Researcher: The target is a nucleotidyltransferase from Rathayibacter iranicus, possibly just one domain, and the binder is a 74-residue minibinder.

Target sequence: MLDRLLRAARLRPSIALEYLADDIRRLAHDHGLTDVRVFGSSARGTDDERSDVDLLVVAEPAVDFLRLAAFRARAEEILGFPVDVVVDVDGNDTVSGIRREAIPL

Starting binder: MSPYDRIFEIVRERAKSGSVRLTEAAGEAYELLRSRYSPDEAMRRVEAVIAAAAAEPDLESRRRAIERWIERNR

The predicted pose of the binder on its target:
């Protein structure tokens, strides 16, 4: 049973996220990040074993790139897939399409 | 303080996203340029690399454009 779940989680990012969402949220909060959302192929359900995990986050009170990079690297270790992190910045329409696509983790 | 904080700012402004991986790729380009140029000149040149990559339609293609630039300039 557990072995089958572990194998399923490695099939694609969206399955890993399903089982590890709480761990990723906790990691995010430990790095000063909130409002963790998923976008990209994992959010659309079109992901496969070669897909990245795409996360949208809010950084408060200020953006610190080293903390963001550390979060990304640790999330990759936990999930077992490449991870990118995009910061949702107030007043910037750069991320508007991402924001519309994104779903809660 | 870190050049990566400044590169992250440039990526948000020029590539219109706060992508960490795009910033890391741009940081690699910056490190390559630092082998030839002063910190200020390397920063100006990486800004041009980011701006050119921003012509691509999505985050993955922008990151790959920077990676191709690195390979051509290595």
């Amino acid at each position: 049973m557990l072995d089958r779940l572990l194998r399923a989680a490695r099939l694609r990012p969206s399955i890993a996220l399903e089982y590890l969402a709480d761990d990723i949220r906790r990691l995010a909060h430990d790095h000063g990040l909130t409002d963790v959302r998923v976008f990209g192929s994992s959010a659309r359900g079109t992901d496969d074993e070669r897909s990245d995990v795409d996360l949208l986050v809010v950084a408060e009170p200020a953006v610190d790139f080293l903390r963001l990079a550390a979060f990304r690297a640790r999330a990759e270790e936990i999930l077992g897939f490449p991870v990118d992190v995009v910061v949702d910045v107030d007043g910037n329409d750069t991320v508007s399409g991402i924001r519309r696509e994104a779903i809660p983790l | 303080m870190s050049p990566y904080d400044r590169i992250f700012e440039i990526v948000r402004e020029r590539a219109k996203s706060g992508s960490v991986r795009l910033t890391e790729a741009a940081g690699e380009a910056y490190e390559l340029l630092r082998s030839r140029y002063s910190p200020d000149e390397a920063m100006r040149r990486v800004e041009a690399v980011i701006a050119a990559a921003a012509a691509e339609p999505d985050l993955e293609s922008r990151r790959r454009a920077i990676e191709r630039w690195i390979e051509r300039n290595r």

Where does the binder sit?

Modeller: The target's site combines a helical face carrying Phe65, Leu68, Ala69 and Arg72, a strand from Val83 to Val86, and a helical patch of Thr94, Val95 and Ile98. Asp52, Asp64, Pro82 and Asn92 lie in nearby loops. The binder approaches with its first two helices and the loop between them. All structures and binding outcomes here come from computation, not measurement.

Researcher: Each variant changes the running best, initially the starting binder. What happens with R21N in helix 2, plus L59A and R63L in helix 4?

Modeller: Computed binding goes down sharply. The binder's Arg21 forms a salt bridge with target Asp52 and lies against Arg72 and Asp84. The short, neutral asparagine keeps only the Asp84 packing, which probably explains much of the loss. In the starting binder, Leu59 only grazes the target and Arg63 has no lasting contact.

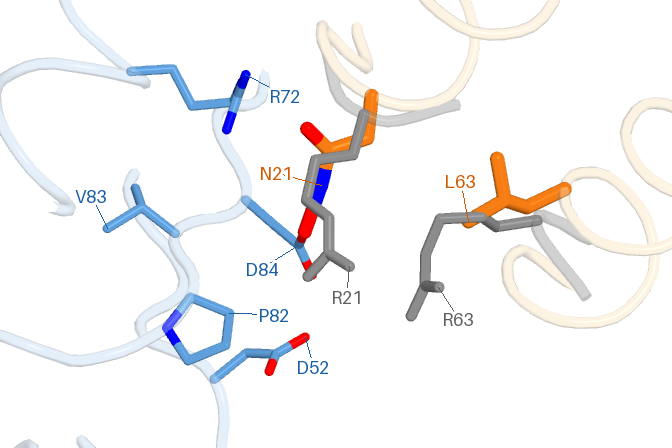
R21N and R63L near target Asp52, Arg72 and Asp84, with old side chains gray, new ones orange and target residues blue. Here and below, any dashes link polar atoms that lie close in one sampled model; a bond that most other predictions lack is treated as absent in the text.

Researcher: What about Y4V and D5N in helix 1, with S19K in the loop?

Modeller: That is predicted to be very damaging, and no reliable placement emerges. In the running best, Tyr4 rests on target Phe65, Asp5 hydrogen-bonds to that residue's backbone, and Ser19 hydrogen-bonds to target Asp84. Losing the aromatic ring or crowding the serine's place with lysine could each be responsible.

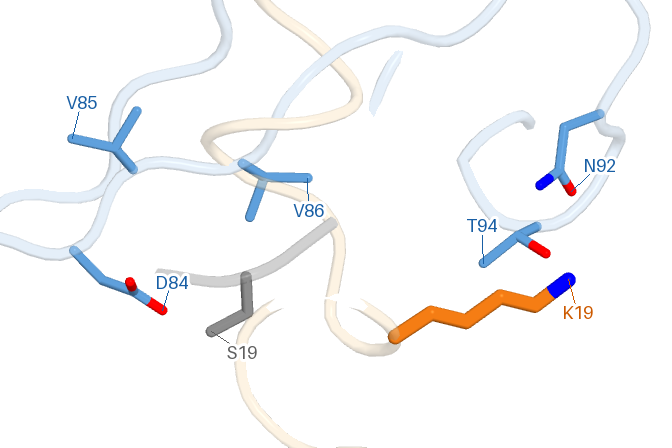
S19K laid onto the earlier design's pose, near target Asp84, Val85 and Val86.

Researcher: And R12Q in helix 1, with G18V and S19A in the loop?

Modeller: The variant comes out far behind in the prediction, with its position uncertain. The binder's Arg12 has little contact to lose, but Gly18 makes a backbone hydrogen bond with target Val87, and a branched valine may strain that loop. Alanine also lacks the hydroxyl that Ser19 offers target Asp84.

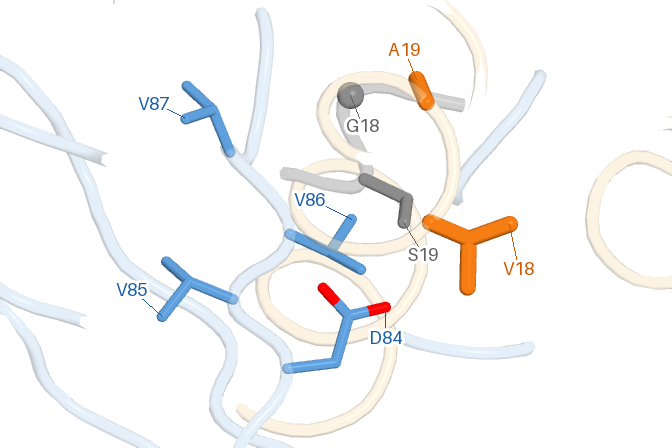
S19A and G18V laid onto the earlier design's pose, beside target Asp84 through Val87.

Researcher: How do F8H in helix 1, S17L in the loop and T23V in helix 2 fare?

Modeller: This variant is predicted to bind more tightly and becomes the running best. The binder's Leu17 reaches target Ile98, where serine had no lasting contact. Val23 meets target Phe65 as threonine did, but with a wholly nonpolar side chain. These hydrophobic gains may outweigh the losses: His8 keeps Phe65 but gives up the target's Val63, Leu68 and Val87, and Gly18 loses its backbone bond. No change can take the credit alone.

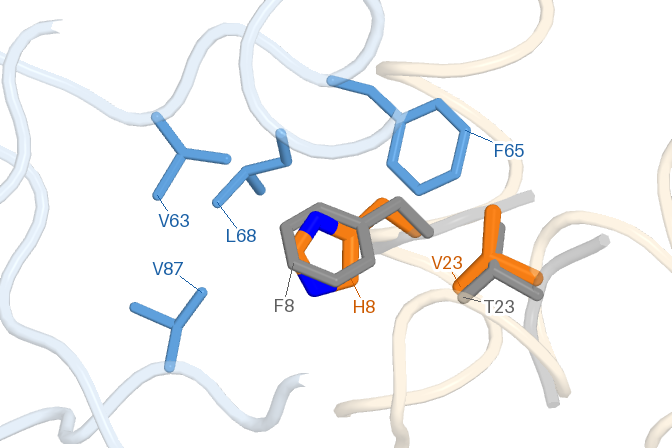
F8H and T23V beside target Val63, Phe65, Leu68 and Val87.

Researcher: What of R12V and A15G in helix 1, with I70V in helix 4?

Modeller: Computed binding goes up, and all three are carried forward. The binder's Arg12 only brushed target Val89, and none of the new residues holds a contact, so their contacts don't explain the gain. The loop may settle differently, since in this running best Leu17 meets target Thr94 and Val95 as well as Ile98, and Lys16 makes a backbone hydrogen bond with target Asn92.

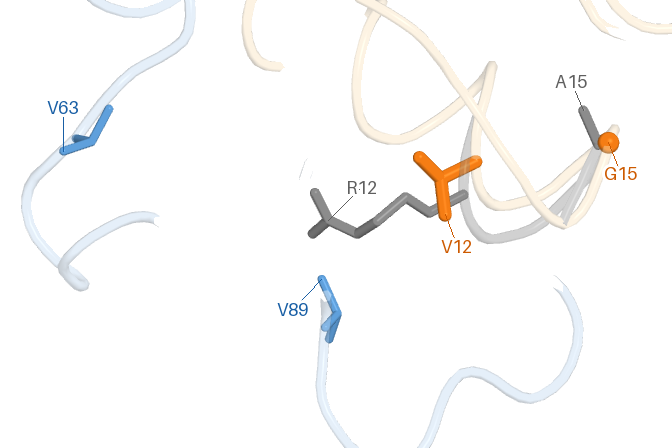
R12V and A15G near target Val63 and Val89.

Researcher: What happens with D5F in helix 1, E24D in helix 2 and L59F in helix 4?

Modeller: The result is far inferior by the score and has no dependable pose. The binder's Glu24 lies against target Phe65 and forms a salt bridge with Arg72; aspartate keeps the charge but may not reach. D5F removes a like charge near target Asp64, but also the side chain that can accept a hydrogen bond from Phe65's backbone. L59F adds bulk near target Val86.

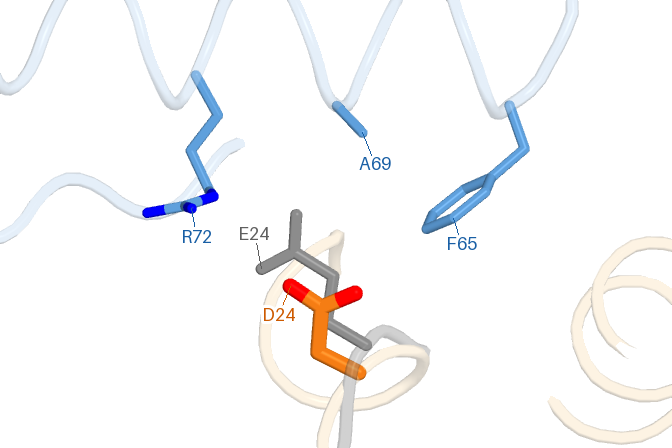
E24D beside target Phe65, Ala69 and Arg72.

Researcher: And K16Y in the loop, with V20L and R21Y in helix 2?

Modeller: Predicted binding is much weaker. The binder's Val20 nestles among target Phe65, Leu68, Ala69, Arg72 and Val85. Leucine keeps the backbone bonds to the strand but loses Ala69 and Arg72, suggesting a poorer fit. Tyr21 still lies against target Arg72 and gains a hydrogen bond to Val83's backbone, but cannot replace the Asp52 salt bridge. Tyr16 loses the bond to target Asn92, and His8 slips off Phe65.

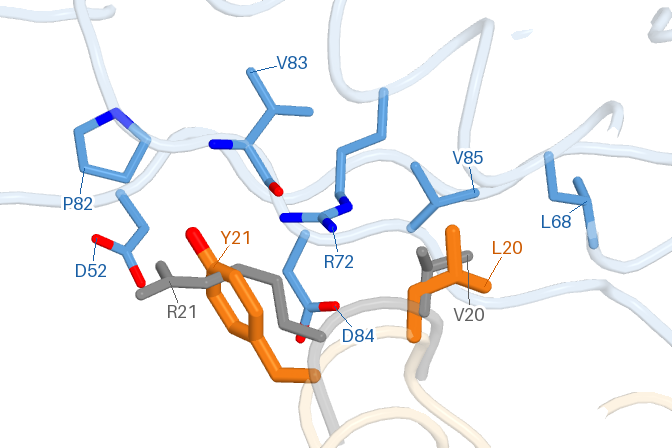
V20L and R21Y among target Asp52, Leu68, Arg72 and Pro82 through Val85.

Researcher: What about V23T in helix 2 and A51V in helix 3?

Modeller: The pair comes out behind in the prediction. Threonine still touches target Phe65, but its hydroxyl probably suits that ring less than valine's methyl does. Binder position 51 has no lasting contact either way, though it could act indirectly. In the loop, Lys16 loses target Asn92 and Leu17 loses Thr94.

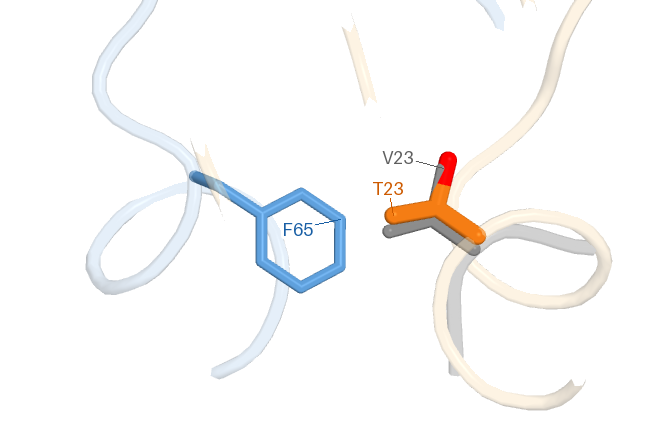
V23T beside target Phe65.

Researcher: How do Y4F in helix 1, S19N in the loop and E24A in helix 2 fare?

Modeller: Computed binding drops steeply, and the model cannot place the binder with confidence. Alanine cannot make Glu24's salt bridge with target Arg72, and asparagine may be too large to copy Ser19's bond to target Asp84. Phenylalanine retains the ring that Tyr4 sets against target Phe65, so that change looks mildest chemically.

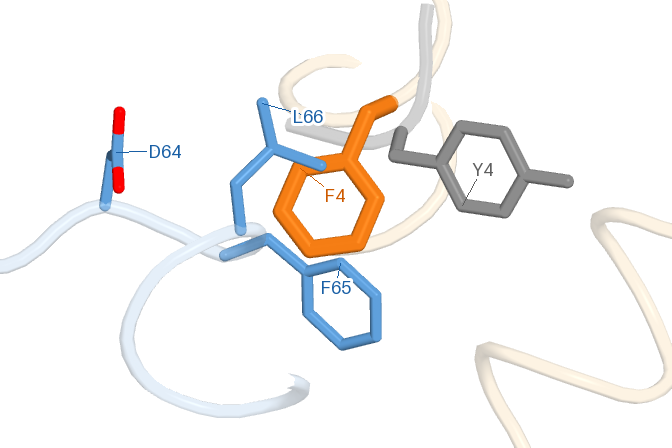
Y4F laid onto the earlier design's pose, near target Asp64, Phe65 and Leu66.

Researcher: What of Y4H in helix 1, R21A in helix 2 and R63A in helix 4?

Modeller: They are predicted to be severely damaging, leaving no trustworthy pose. R21A removes the side chain that spans target Asp52, Arg72 and Asp84, while Y4H offers target Phe65 a smaller, more polar ring. The binder's Arg63 only skims target Asp52, so it seems the least likely cause.

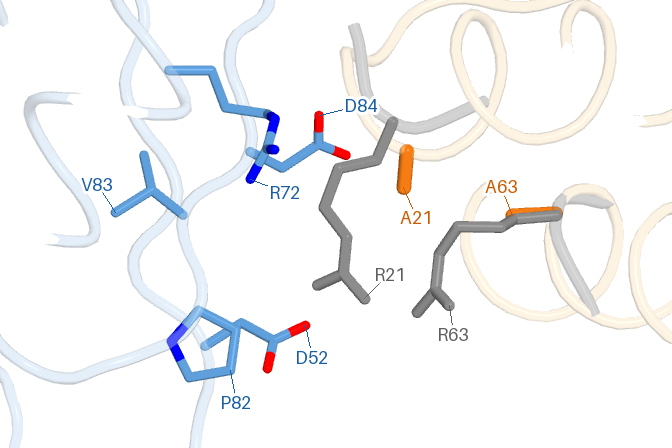
R21A and R63A laid onto the earlier design's pose, near target Asp52, Arg72 and Asp84.

Researcher: And L17D in the loop with R21Q in helix 2?

Modeller: This variant is predicted to bind far more weakly. Of Leu17's partners on the target, aspartate keeps Ile98 but loses Thr94 and Val95, and it puts a charge on a largely nonpolar patch. Gln21 hydrogen-bonds to target Val83's backbone but gives up the Asp52 salt bridge and the Arg72 packing. Both changes plausibly cost something.

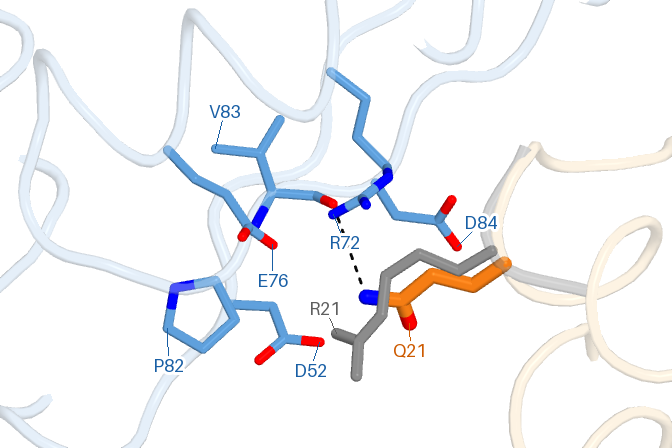
R21Q near target Asp52, Arg72, Val83 and Asp84.

Researcher: What happens with I7L in helix 1 and V46A in helix 3?

Modeller: The pair is predicted to be advantageous, giving a new running best. Neither position holds a contact with the target before or after. An adjustment in how the binder's own helices pack is possible, but the contacts offer no explanation.

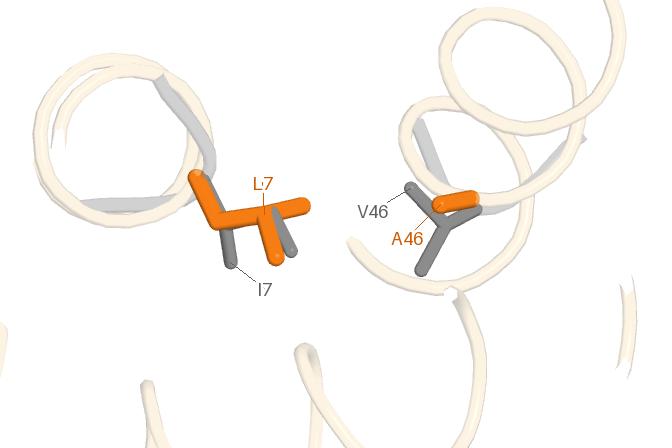
I7L and V46A, with no target residue close enough to be drawn.

Researcher: What about L17N in the loop with R21K in helix 2?

Modeller: That comes out far behind in the prediction. The polar Asn17 only skims target Thr94, Val95 and Ile98. Lys21 preserves the salt bridge with target Asp52, yet both it and Glu24 stop packing against target Arg72. New contacts from His8 to target Val63 and Lys16 to target Thr94 do not compensate. Arginine's flat guanidinium group may matter beyond its charge, though L17N clouds that inference.

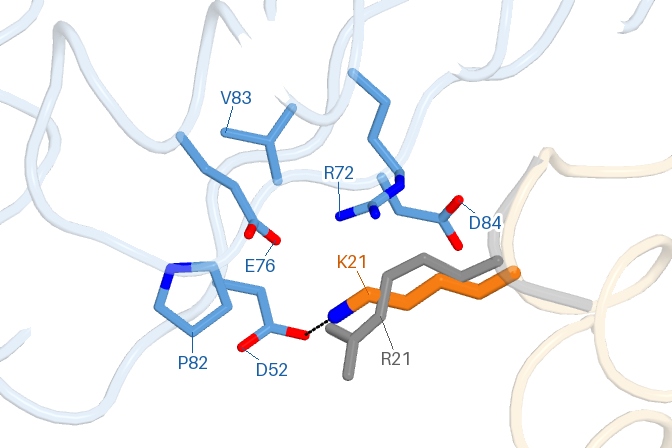
R21K near target Asp52, Arg72 and Asp84.

Researcher: How do E24D in helix 2 and L59A in helix 4 fare?

Modeller: Computed binding falls a long way, with no convincing placement. The binder's Leu59 makes only glancing contact with target Val86, so suspicion again falls on shortening Glu24, which reaches target Phe65 and Arg72. Still, both E24D variants also replace Leu59, which could support the binder's fold.

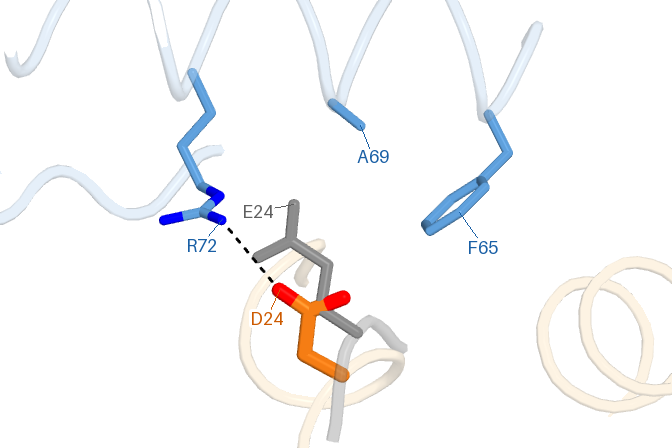
E24D near target Phe65, Ala69 and Arg72.

Researcher: And Y4F in helix 1 with V23P in helix 2?

Modeller: The variant is much inferior by the score, and its pose is unresolved. Tyr4 and Val23 both rest on target Phe65 in the running best. Proline lacks a backbone NH and may distort helix 2, though a cost from losing tyrosine's hydroxyl cannot be excluded.

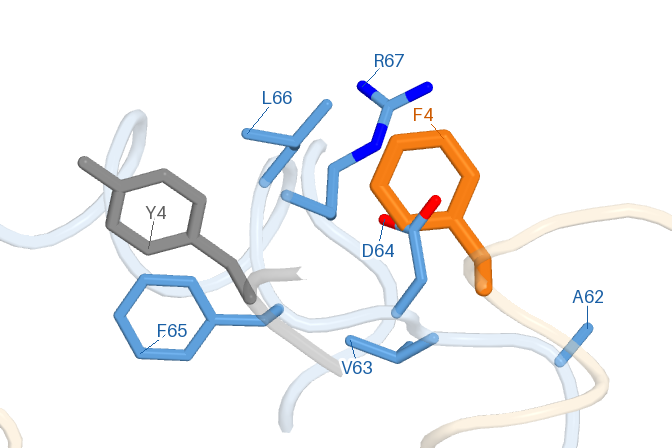
Y4F laid onto the earlier design's pose, beside target Ala62 through Arg67.

Researcher: What of V20N, V23M and E24Q, all in helix 2?

Modeller: Predicted binding is far weaker, without a reliable pose. All three original residues touch target Phe65. Asparagine would put a polar group into Val20's largely hydrophobic pocket, methionine may crowd Val23's place, and glutamine lacks the charge Glu24 pairs with target Arg72.

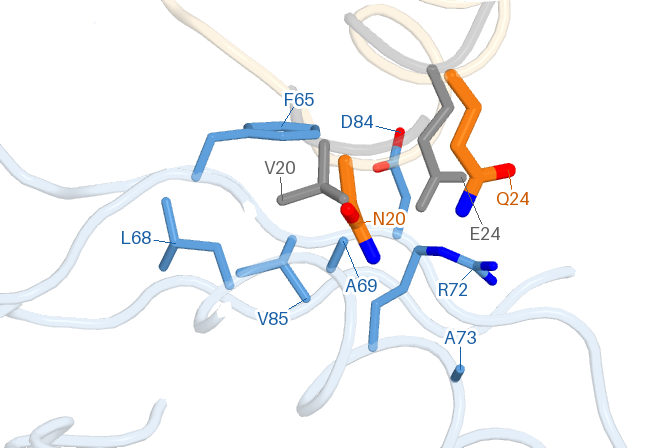
V20N and E24Q laid onto the earlier design's pose, near target Phe65, Leu68, Arg72 and Val85.

Researcher: Which design is best overall?

Modeller: The one carrying I7L, F8H, R12V, A15G, S17L, T23V, V46A and I70V. It comes out far ahead of the start in the prediction, with a confidently modelled interface.

Final binder: MSPYDRLHEIVVERGKLGSVRLVEAAGEAYELLRSRYSPDEAMRRAEAVIAAAAAEPDLESRRRAIERWVERNR

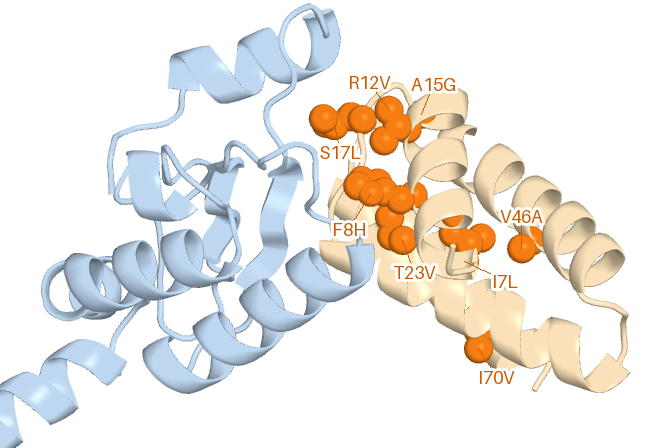
The final complex, with the target pale blue, the binder pale orange and side chains that differ from the start as orange spheres.

Researcher: So what does this target want from a binder?

Modeller: The predictions favor surrounding target Phe65 with the binder's Tyr4, His8, Val20, Val23 and Glu24, while Asp5 bonds to its backbone. They favor a compact valine at binder position 20, with its backbone bonded to the target strand, and a nonpolar leucine at 17 against target Thr94, Val95 and Ile98.

The preferred polar residues are the binder's small Ser19 for target Asp84, Arg21 for target Asp52 with packing on Arg72, and Glu24 for target Arg72. Variants that make binder positions 17, 20 or 23 polar, put proline in helix 2, or replace Tyr4, Ser19, Arg21 or Glu24 all fall behind, even when the charge is kept. Because changes always come in groups, each of these preferences remains an inference.